Engineer: The target is a bacterial DUF2203 domain-containing protein: MSAVPFRRYFTVEEARALLPTLRPLIQRVQQIAHELGADFGQRKLLSVWSRAIENGGNPLASRLWKCLHELMECLQQIHATGALVKDVRLGLVDFPHWRDGRAVFLCWRCDEDDIYFWHELDAGYRGRQPL
The starting binder is a nanobody: QVQLQESGGGLVQAGGSLRLSCAASGSTSSLFYMGWYRQAPGKEREQVAGIVRRRGTYYADSVKGRFTISRDNDTVYLQMNSLKPEDTAVYYCAALEMDEDTGSKLLHYWGQGTQVTVSS

Co-folded model of the target and the binder:
């Protein structure tokens, strides 16, 4: 087993203590991601950004840049805790954690009231198991 | 899984120039966004510049007119001119990838960072 060093490893209690801080940030990320992803699609966003480079840029581009900037700012704050955002739409967050002598992820979806699951580094959300 | 590799950092005199590069590998879909962040000791990480595809750009007010972001496929560059001691920081490459199957999933990635030091 090869462990990639993470900046921080969490106990279950340490990760749980962060949820009040992380939940509003993740919820804001989800709100912004919905505006950028679901109704605008990658093709539409790329079309708008393409025009924003040109003289007389698109006014919608200013709003989309603000949304993108806010998204990245929130993600930066979450990342600074050592937590890893794995799926923006689902609000899925992983916490590096030691279990049975190896690195795993504690797995939390922001609509869950607490952390109840973990998974192997390569298993993802679908492979999560009860603590 | 995307990996980001920065290069081009170093020591430079105030007024000088550096060019940062960041190459992305391992993606199963086009990276929608690439950008540069920086973090000075004791300060919060801040976005310096961003680019969507090759055209839509963002610059922090503190670097407008001095820094230029550009992109060729999955490699992003930051040309940094008229450097000041205040630009001293670790510079991190960042990217967002959209899930090619649905387009509803945004995944973010960070590089390990490259040091830029501007001496007076």
């Amino acid at each position: 087993m090869s462990a990639v060093p993470f900046r921080r490893y969490f106990t279950v209690e340490e990760a749980r203590a962060l949820l009040p801080t992380l939940r509003p940030l993740i919820q804001r990320v989800q709100q912004i991601a919905h505006e950028l992803g679901a109704d605008f699609g990658q093709r539409k966003l790329l079309s708008v950004w393409s025009r924003a480079i040109e003289n007389g840029g698109n006014p919608l581009a200013s709003r989309l840049w603000k949304c993108l900037h806010e998204l990245m700012e929130c993600l930066q704050q979450i990342h600074a805790t050592g937590a890893l955002v794995k799926d923006v739409r689902l609000g899925l967050v992983d916490f590096p954690h030691w279990r049975d002598g190896r690195a795993v992820f504690l797995c939390w979806r922001c609509d869950e009231d607490d952390i109840y699951f973990w998974h192997e580094l390569d298993a993802g959300y679908r492979g999560r198991q009860p603590l | 899984q995307v990996q980001l590799q920065e290069s081009g950092g170093g020591l430079v005199q105030a007024g000088g120039s550096l060019r940062l590069s960041c190459a992305a590998s391992g993606s199963t879909s086009s990276l929608f966004y690439m950008g540069w962040y920086r973090q000075a000791p004791g300060k919060e990480r801040e976005q310096v510049a961003g680019i969507v595809r090759r055209r839509g750009t963002y610059y922090a007010d503190s670097v407008k007119g001095r820094f230029t972001i550009s992109r060729d496929n999955d490699t992003v560059y930051l040309q940094m001119n008229s450097l000041k001691p205040e630009d001293t920081a670790v510079y991190y490459c960042a990217a967002l990838e959209m899930d090619e199957d649905t387009g509803s999933k945004l995944l973010h990635y960070w590089g390990q960072g490259t040091q830029v030091t501007v001496s007076s």
How does it sit?

Analyst: Mostly against the target's helices. Numbering each chain sequentially, binder Tyr33, Val52 and Tyr58 gather around target Trp65, while binder Tyr37, Leu96 and Trp110 cover Met72. CDR3 also reaches target Val88 and Arg89. Structures and outcomes here are all predictions, with no measured affinities behind them. Each step mutates the reference, the best binder so far.

Engineer: In CDR1, Phe32 grazes target Leu46 and Leu68; in CDR2, Ile51 grazes Trp65, and Arg55 skims Trp49, Ser50 and Ile53. Do Phe32→Trp, Ile51→Phe and Arg55→Pro strengthen or weaken association?

Analyst: They weaken it, in the prediction. All three replacements remain peripheral, so the larger rings apparently buy little packing.

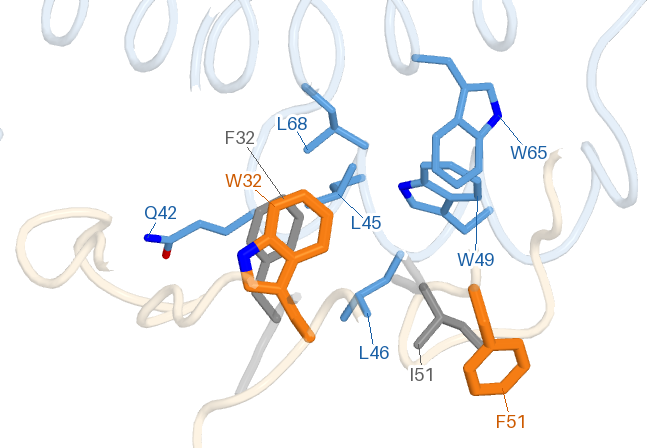
Phe32→Trp and Ile51→Phe near target Leu46, Trp65 and Leu68, with old side chains gray, new ones orange and target residues blue. Each close-up shows one of several predicted models, with close polar atoms joined by dashes; a bond that most other predictions lack is treated as absent in the text.

Engineer: Gly56 brushes target Trp49 and Trp65. In CDR3, Leu96 rests against Leu68 and Met72, and Leu107 grazes Lys86. Do Gly56→Asn, Leu96→Gln and Leu107→Phe improve binding?

Analyst: No, predicted binding is far worse, with no reliable placement. Polar amides may suit these greasy surfaces poorly, though no mutation is isolated.

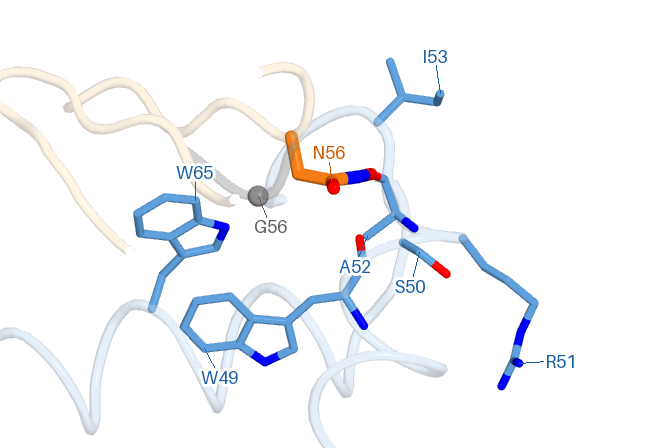
Gly56→Asn near target Trp49, Ile53 and Trp65.

Engineer: Tyr33 lies against target Trp65 and Leu68, while Phe32 and Gly56 touch lightly. Would Phe32→Tyr, Tyr33→Arg and Gly56→Leu change binding?

Analyst: Yes, it is predicted to weaken. Tyr32 meets target Leu45 and Leu68, Leu56 reaches Val48, Ala61 and Leu64, and Arg33 keeps the old partners. Charge beside hydrophobic residues may outweigh the added packing.

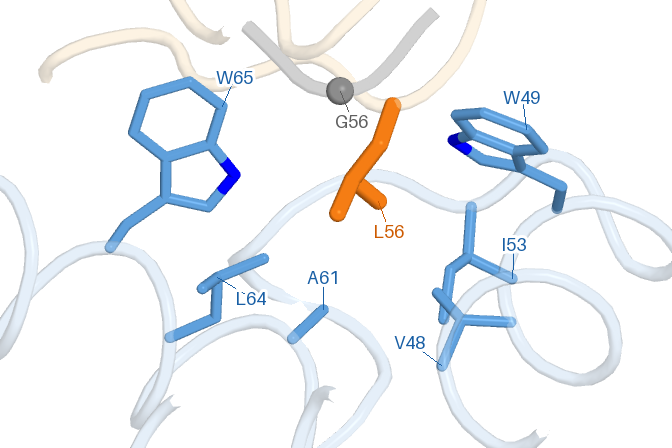
Gly56→Leu near target Val48, Ala61 and Leu64.

Engineer: CDR3's Ala94 just reaches target Met72. How would you classify Ala94→Phe?

Analyst: Neutral for predicted affinity. The ring settles against Met72, but that methionine is already well covered, perhaps leaving little to gain.

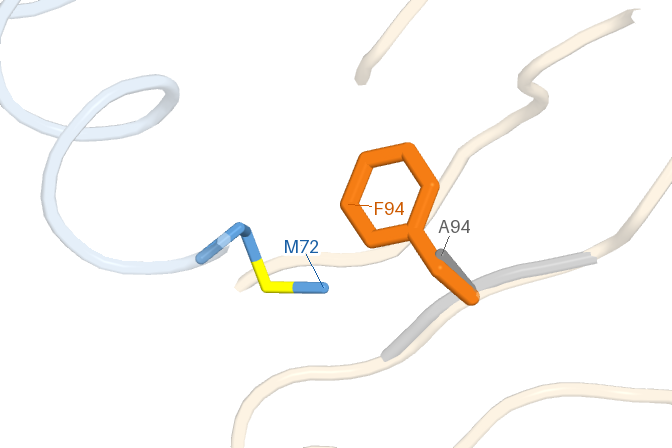
Ala94→Phe beside target Met72, with the old binder laid onto the new pose.

Engineer: Tyr33 contacts target Trp65 and Leu68, Val52 contacts Trp49 and Trp65, and Leu96 contacts Leu68 and Met72. Do Tyr33→Lys, Val52→Ala and Leu96→Pro leave binding unchanged?

Analyst: No, predicted binding drops sharply, and no dependable pose emerges. Hydrophobic coverage probably shrinks, and proline may distort CDR3.

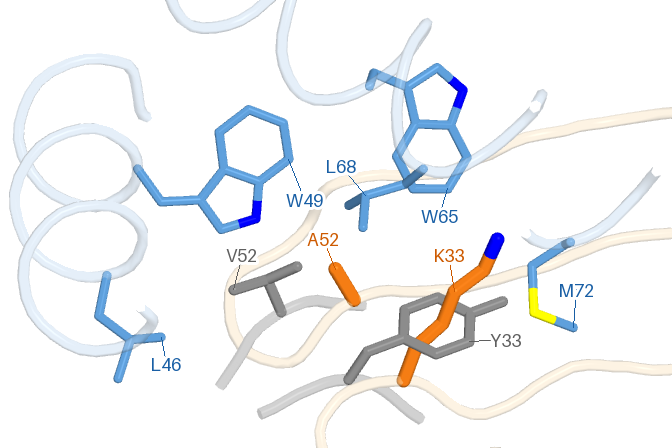
Tyr33→Lys and Val52→Ala near target Trp49, Trp65 and Leu68.

Engineer: Besides Val52 on those tryptophans, Thr57 has a backbone hydrogen bond with target Trp65, and CDR3's Leu106 meets Leu71 and Val88. Do Val52→Leu, Thr57→Ile and Leu106→Ile strengthen or weaken association?

Analyst: They strengthen the modelled association, and this becomes the reference. Leu52 leans on Trp65, Ile57 loses the hydrogen bond, and Ile106 keeps its partners. Binder Phe32 takes over Leu68 from Tyr33. A better hydrophobic fit is plausible, but the credit is shared.

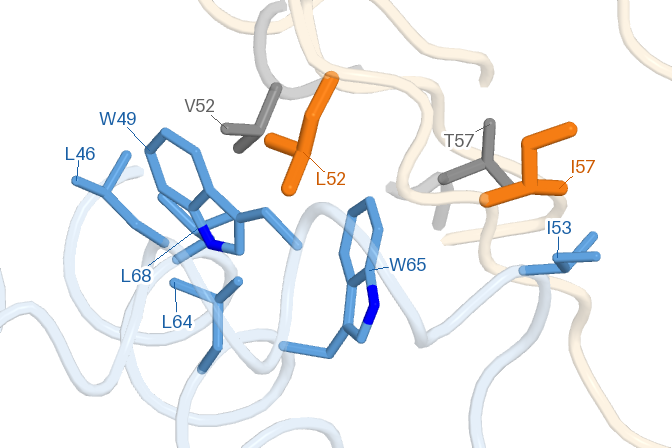
Val52→Leu and Thr57→Ile near target Trp49, Trp65 and Leu68.

Engineer: Arg54 in CDR2 grazes target Leu46, Gly56 grazes Ile53 and Trp65, and CDR3's Gly103 skims Val88 and Arg89. Do Arg54→Asn, Gly56→Leu and Gly103→Leu improve binding?

Analyst: Yes, predicted binding rises, and all three carry forward. Asn54 hydrogen-bonds to the target's Leu45 backbone, Leu56 nestles against Ala52, Ala61 and Trp65, and Leu103 reaches helical Ala33 and Leu36. The leucines likely bury surface that glycines cannot. Gly56→Leu also appears in a losing step, so its companions matter.

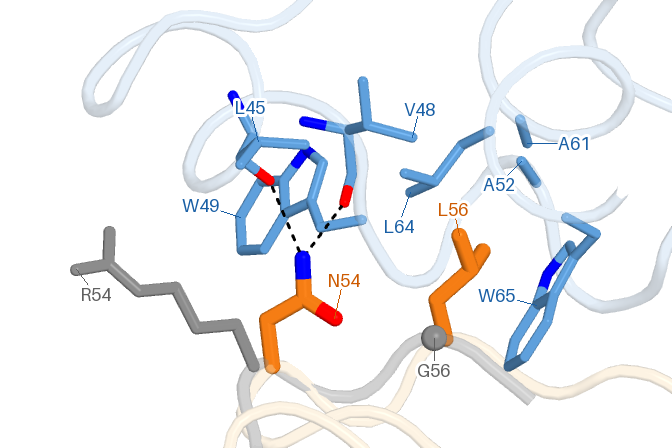
Gly56→Leu and Arg54→Asn near target Leu45, Ala52, Ala61 and Trp65.

Engineer: Leu56 occupies that patch, CDR2's Tyr58 contacts target Asn55 and Trp65, and CDR3's Ala95 grazes Met72. Would Leu56→Trp, Tyr58→His and Ala95→Phe change binding?

Analyst: Yes, it is predicted to be much weaker. Trp56 trades the patch for target Trp49, perhaps being too bulky. His58 adds a hydrogen bond to Asn55, but Phe95 stays peripheral, and binder Tyr37 loses its bond to His69.

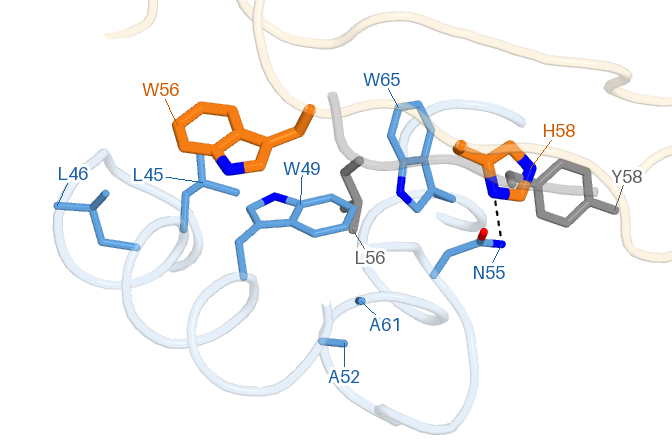
Leu56→Trp and Tyr58→His near target Trp49, Asn55 and Trp65.

Engineer: Ser104 in CDR3 pairs its backbone with target Val88 and touches Arg89; Ile106 meets Leu71 and Val88. How would you classify Ser104→Thr and Ile106→His, with Leu56→Phe at the Trp65 patch?

Analyst: Strongly affinity-reducing in the prediction, with no trustworthy pose. Polar histidine may fit poorly among aliphatic partners, though the others could contribute.

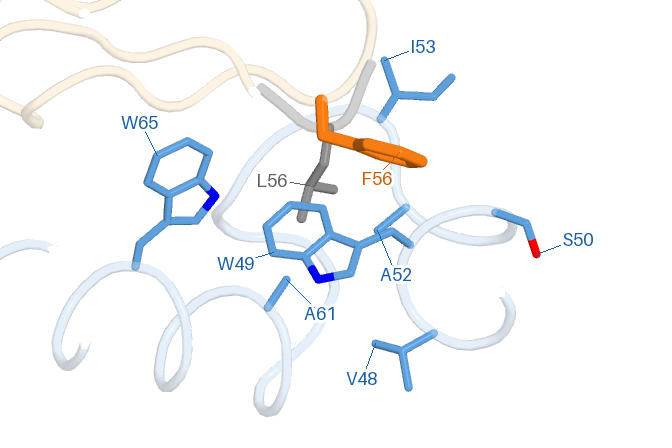
Leu56→Phe near target Ala52, Ala61 and Trp65.

Engineer: CDR2's Gly50 brushes target Trp65, CDR3's Met98 brushes Leu68 and Leu71, and Leu103 contacts Ala33 and Leu36. Do Gly50→Ala, Met98→Gln and Leu103→Val leave binding unchanged?

Analyst: Essentially yes, as modelled, although the pose shifts. Ala50 presses against Trp65, Gln98 has no consistent partner, and Val103 only grazes target Gln42. Gains and losses may cancel.

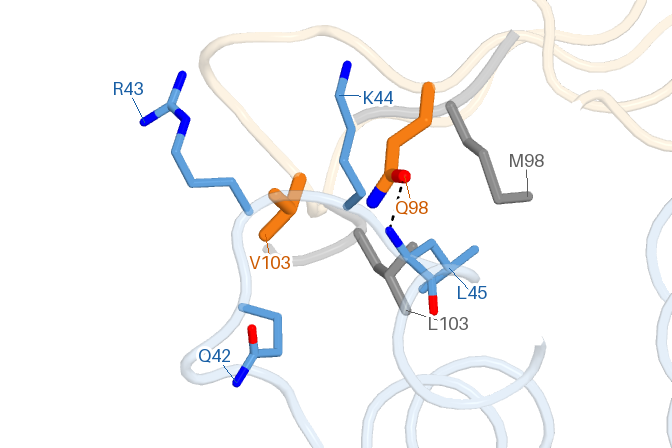
Leu103→Val and Met98→Gln near target Gln42 and Leu45, with the old binder laid onto the new pose.

Engineer: CDR2's Tyr59 touches target Glu54 and has a backbone hydrogen bond with Asn55. Leu56 still meets Trp65, and Ser104 meets Val88. Do Leu56→Phe, Tyr59→Phe and Ser104→Ala strengthen or weaken association?

Analyst: They weaken the predicted association. Phe56 and Ala104 preserve the old contacts, while Phe59 disengages. That loss is a possible cause, as is a poorer fit at 56.

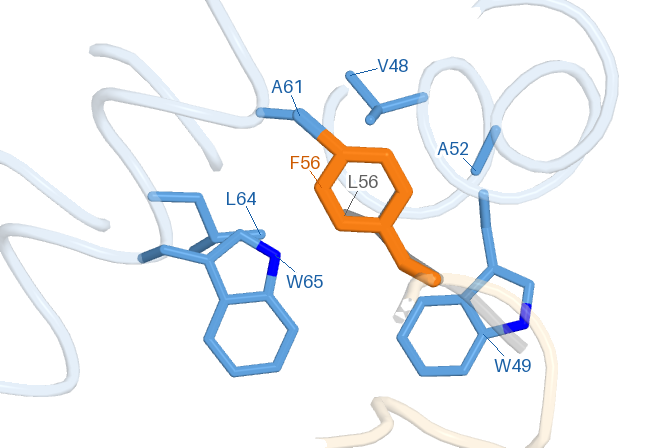
Leu56→Phe near target Ala52, Ala61 and Trp65.

Engineer: CDR3's His108 lies along target Met72, Leu75, Gln76 and His79. Does His108→Ala improve binding?

Analyst: No, predicted binding stays about the same. Alanine keeps Met72 and Leu75, suggesting the imidazole is dispensable. Binder Ser104 also loses its Val88 and Arg89 contacts without evident cost.

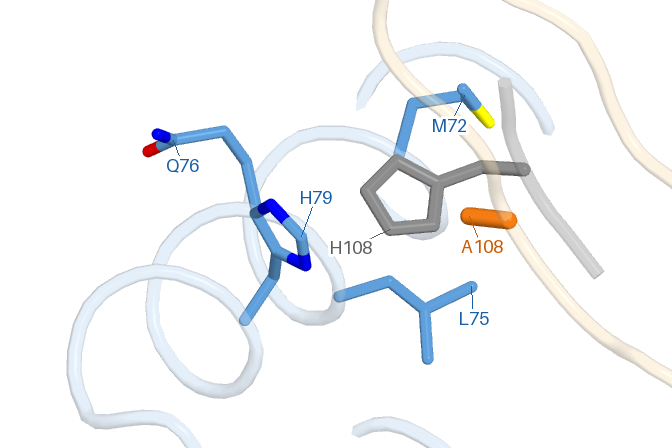
His108→Ala beside target Met72, Leu75, Gln76 and His79.

Engineer: Phe32 contacts target Leu45 and Leu68, Leu96 contacts Met72, and CDR3's Glu100 grazes Gln42. Would Phe32→Tyr, Leu96→Phe and Glu100→Leu change binding?

Analyst: Yes, it is predicted to weaken greatly. Phe96 spreads across target Leu68, Leu71, Met72 and Leu75, and Leu100 reaches Leu45. However, Tyr32 gives up Leu68, and binder Tyr37 leaves His69. The larger ring may wedge its neighbours away.

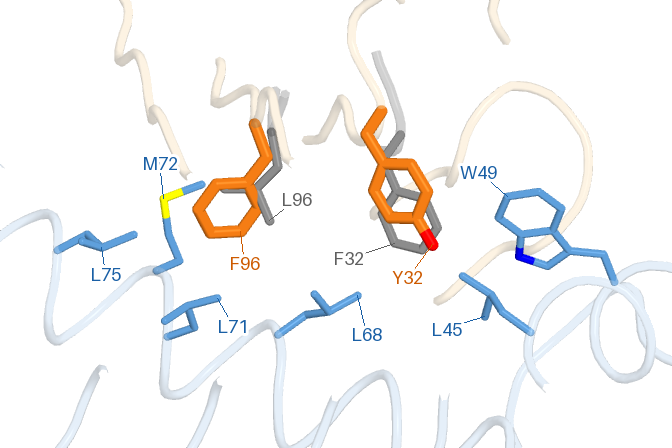
Leu96→Phe and Phe32→Tyr near target Leu45, Leu68 and Met72.

Engineer: Leu52 now contacts target Leu64, Trp65 and Leu68. Tyr58 meets Asn55 and Trp65, and Ser104 pairs with Val88. How would you classify Leu52→Val, Tyr58→Phe and Ser104→Leu?

Analyst: Affinity-reducing, by prediction. Phe58 keeps its partners, Leu104 loses the backbone bond, and Val52 merely brushes the target leucines. Valine may be too short here.

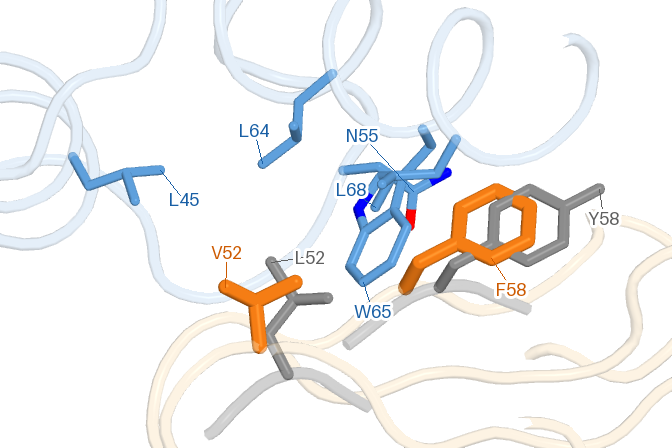
Tyr58→Phe and Leu52→Val near target Asn55, Leu64, Trp65 and Leu68.

Engineer: Phe32 and Leu52 share target Leu68, and Ile57 pairs its backbone with Asn55. Do Phe32→Tyr, Leu52→Ile and Ile57→Thr leave binding unchanged?

Analyst: Yes, predicted binding is about level. Tyr32 and Ile52 retain their partners, while Thr57 only skims Trp65. Similar side chains seem tolerated, and that backbone bond looks optional.

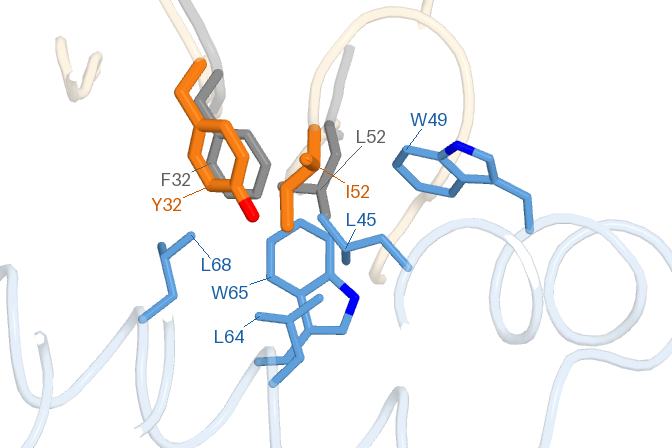
Leu52→Ile and Phe32→Tyr near target Leu45, Leu64, Trp65 and Leu68.

Engineer: His108 still spans target Met72, Leu75, Gln76 and His79. Does His108→Pro strengthen or weaken association?

Analyst: It strengthens the predicted association and enters the reference. Proline keeps all but Gln76, and binder Ile106 gains Leu75. Since alanine is neutral, removing histidine seems insufficient; proline's ring may fit the helix or stiffen CDR3 favorably.

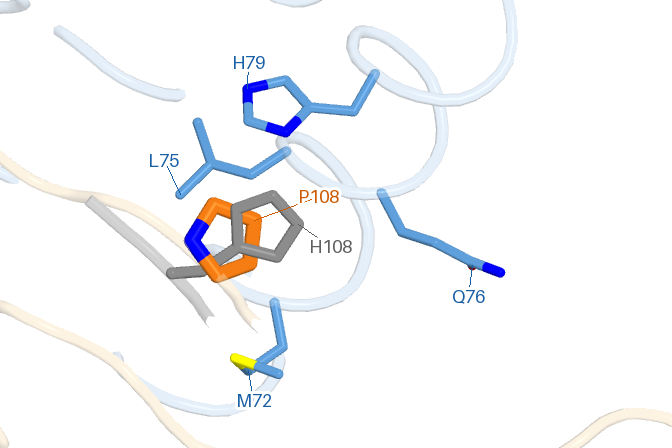
His108→Pro beside target Met72, Leu75, Gln76 and His79.

Engineer: Leu56 now contacts target Trp49, Ile53, Ala61 and Trp65. Ala95 grazes Met72, and Leu103 meets Ala33 and Leu36. Do Leu56→Val, Ala95→His and Leu103→Asn improve binding?

Analyst: No, predicted binding is far worse. Val56 loses Ala61, His95 stays peripheral, and Asn103 makes only glancing contacts. Reduced hydrophobic burial is a plausible reason.

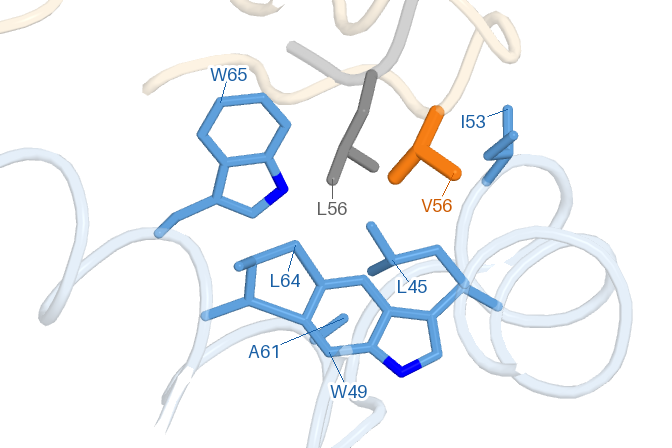
Leu56→Val near target Trp49, Ile53, Ala61 and Trp65.

Engineer: Leu52 rests against target Leu64, Trp65 and Leu68, Glu100 against Leu46, and Ile106 against Leu75 and Val88. Would Leu52→Ser, Glu100→Asp and Ile106→Gly change binding?

Analyst: Yes, it is expected to be much weaker. Ser52 and Gly106 hardly reach the target, and Asp100 disengages. Shortening these side chains probably leaves hydrophobic surface uncovered.

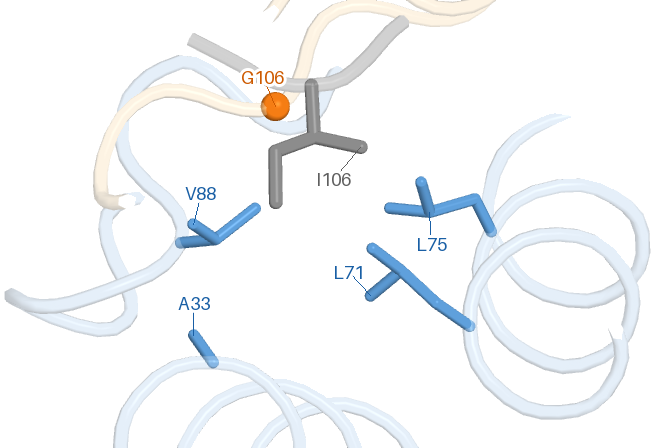
Ile106→Gly near target Leu75 and Val88.

Engineer: Which design comes out best?

Analyst: The one carrying Val52→Leu, Arg54→Asn, Gly56→Leu, Thr57→Ile, Gly103→Leu, Leu106→Ile and His108→Pro. It is predicted to bind far better than the start, with a confidently modelled interface: QVQLQESGGGLVQAGGSLRLSCAASGSTSSLFYMGWYRQAPGKEREQVAGILRNRLIYYADSVKGRFTISRDNDTVYLQMNSLKPEDTAVYYCAALEMDEDTLSKILPYWGQGTQVTVSS

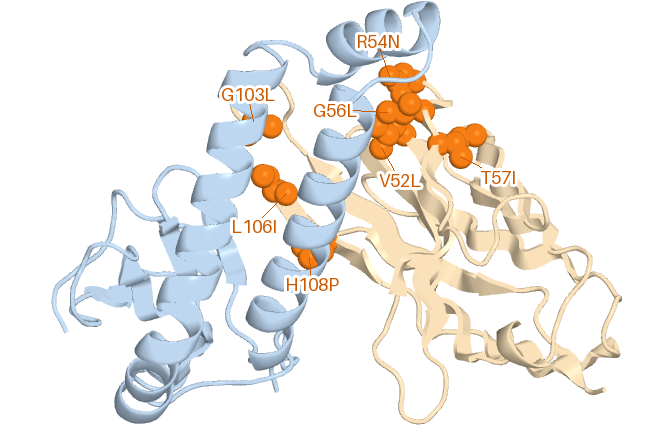
The final complex, with the target pale blue, the binder pale orange and side chains that differ from the start as orange spheres.

Engineer: What does this target want from a binder?

Analyst: The predictions favor medium-sized hydrophobic side chains against its helices. Around target Trp65 and Leu68, that means leucine or isoleucine at binder position 52 and leucine at 56, flanked by aromatics at 32, 33 and 58. Around target Met72 and Leu75, they favor binder Leu96, Ile106, Pro108 and Trp110, with Leu103 reaching target Ala33 and Leu36. Binder Asn54 and Tyr37 add hydrogen bonds, finally to the target's Leu46 backbone and His69.

Avoid charge at binder position 33, polar or tiny residues at 52 and 106, and large rings at 56, 95 and 96. Those warnings come from combined mutations, so they remain inferences; only proline at 108 shows a predicted gain on its own.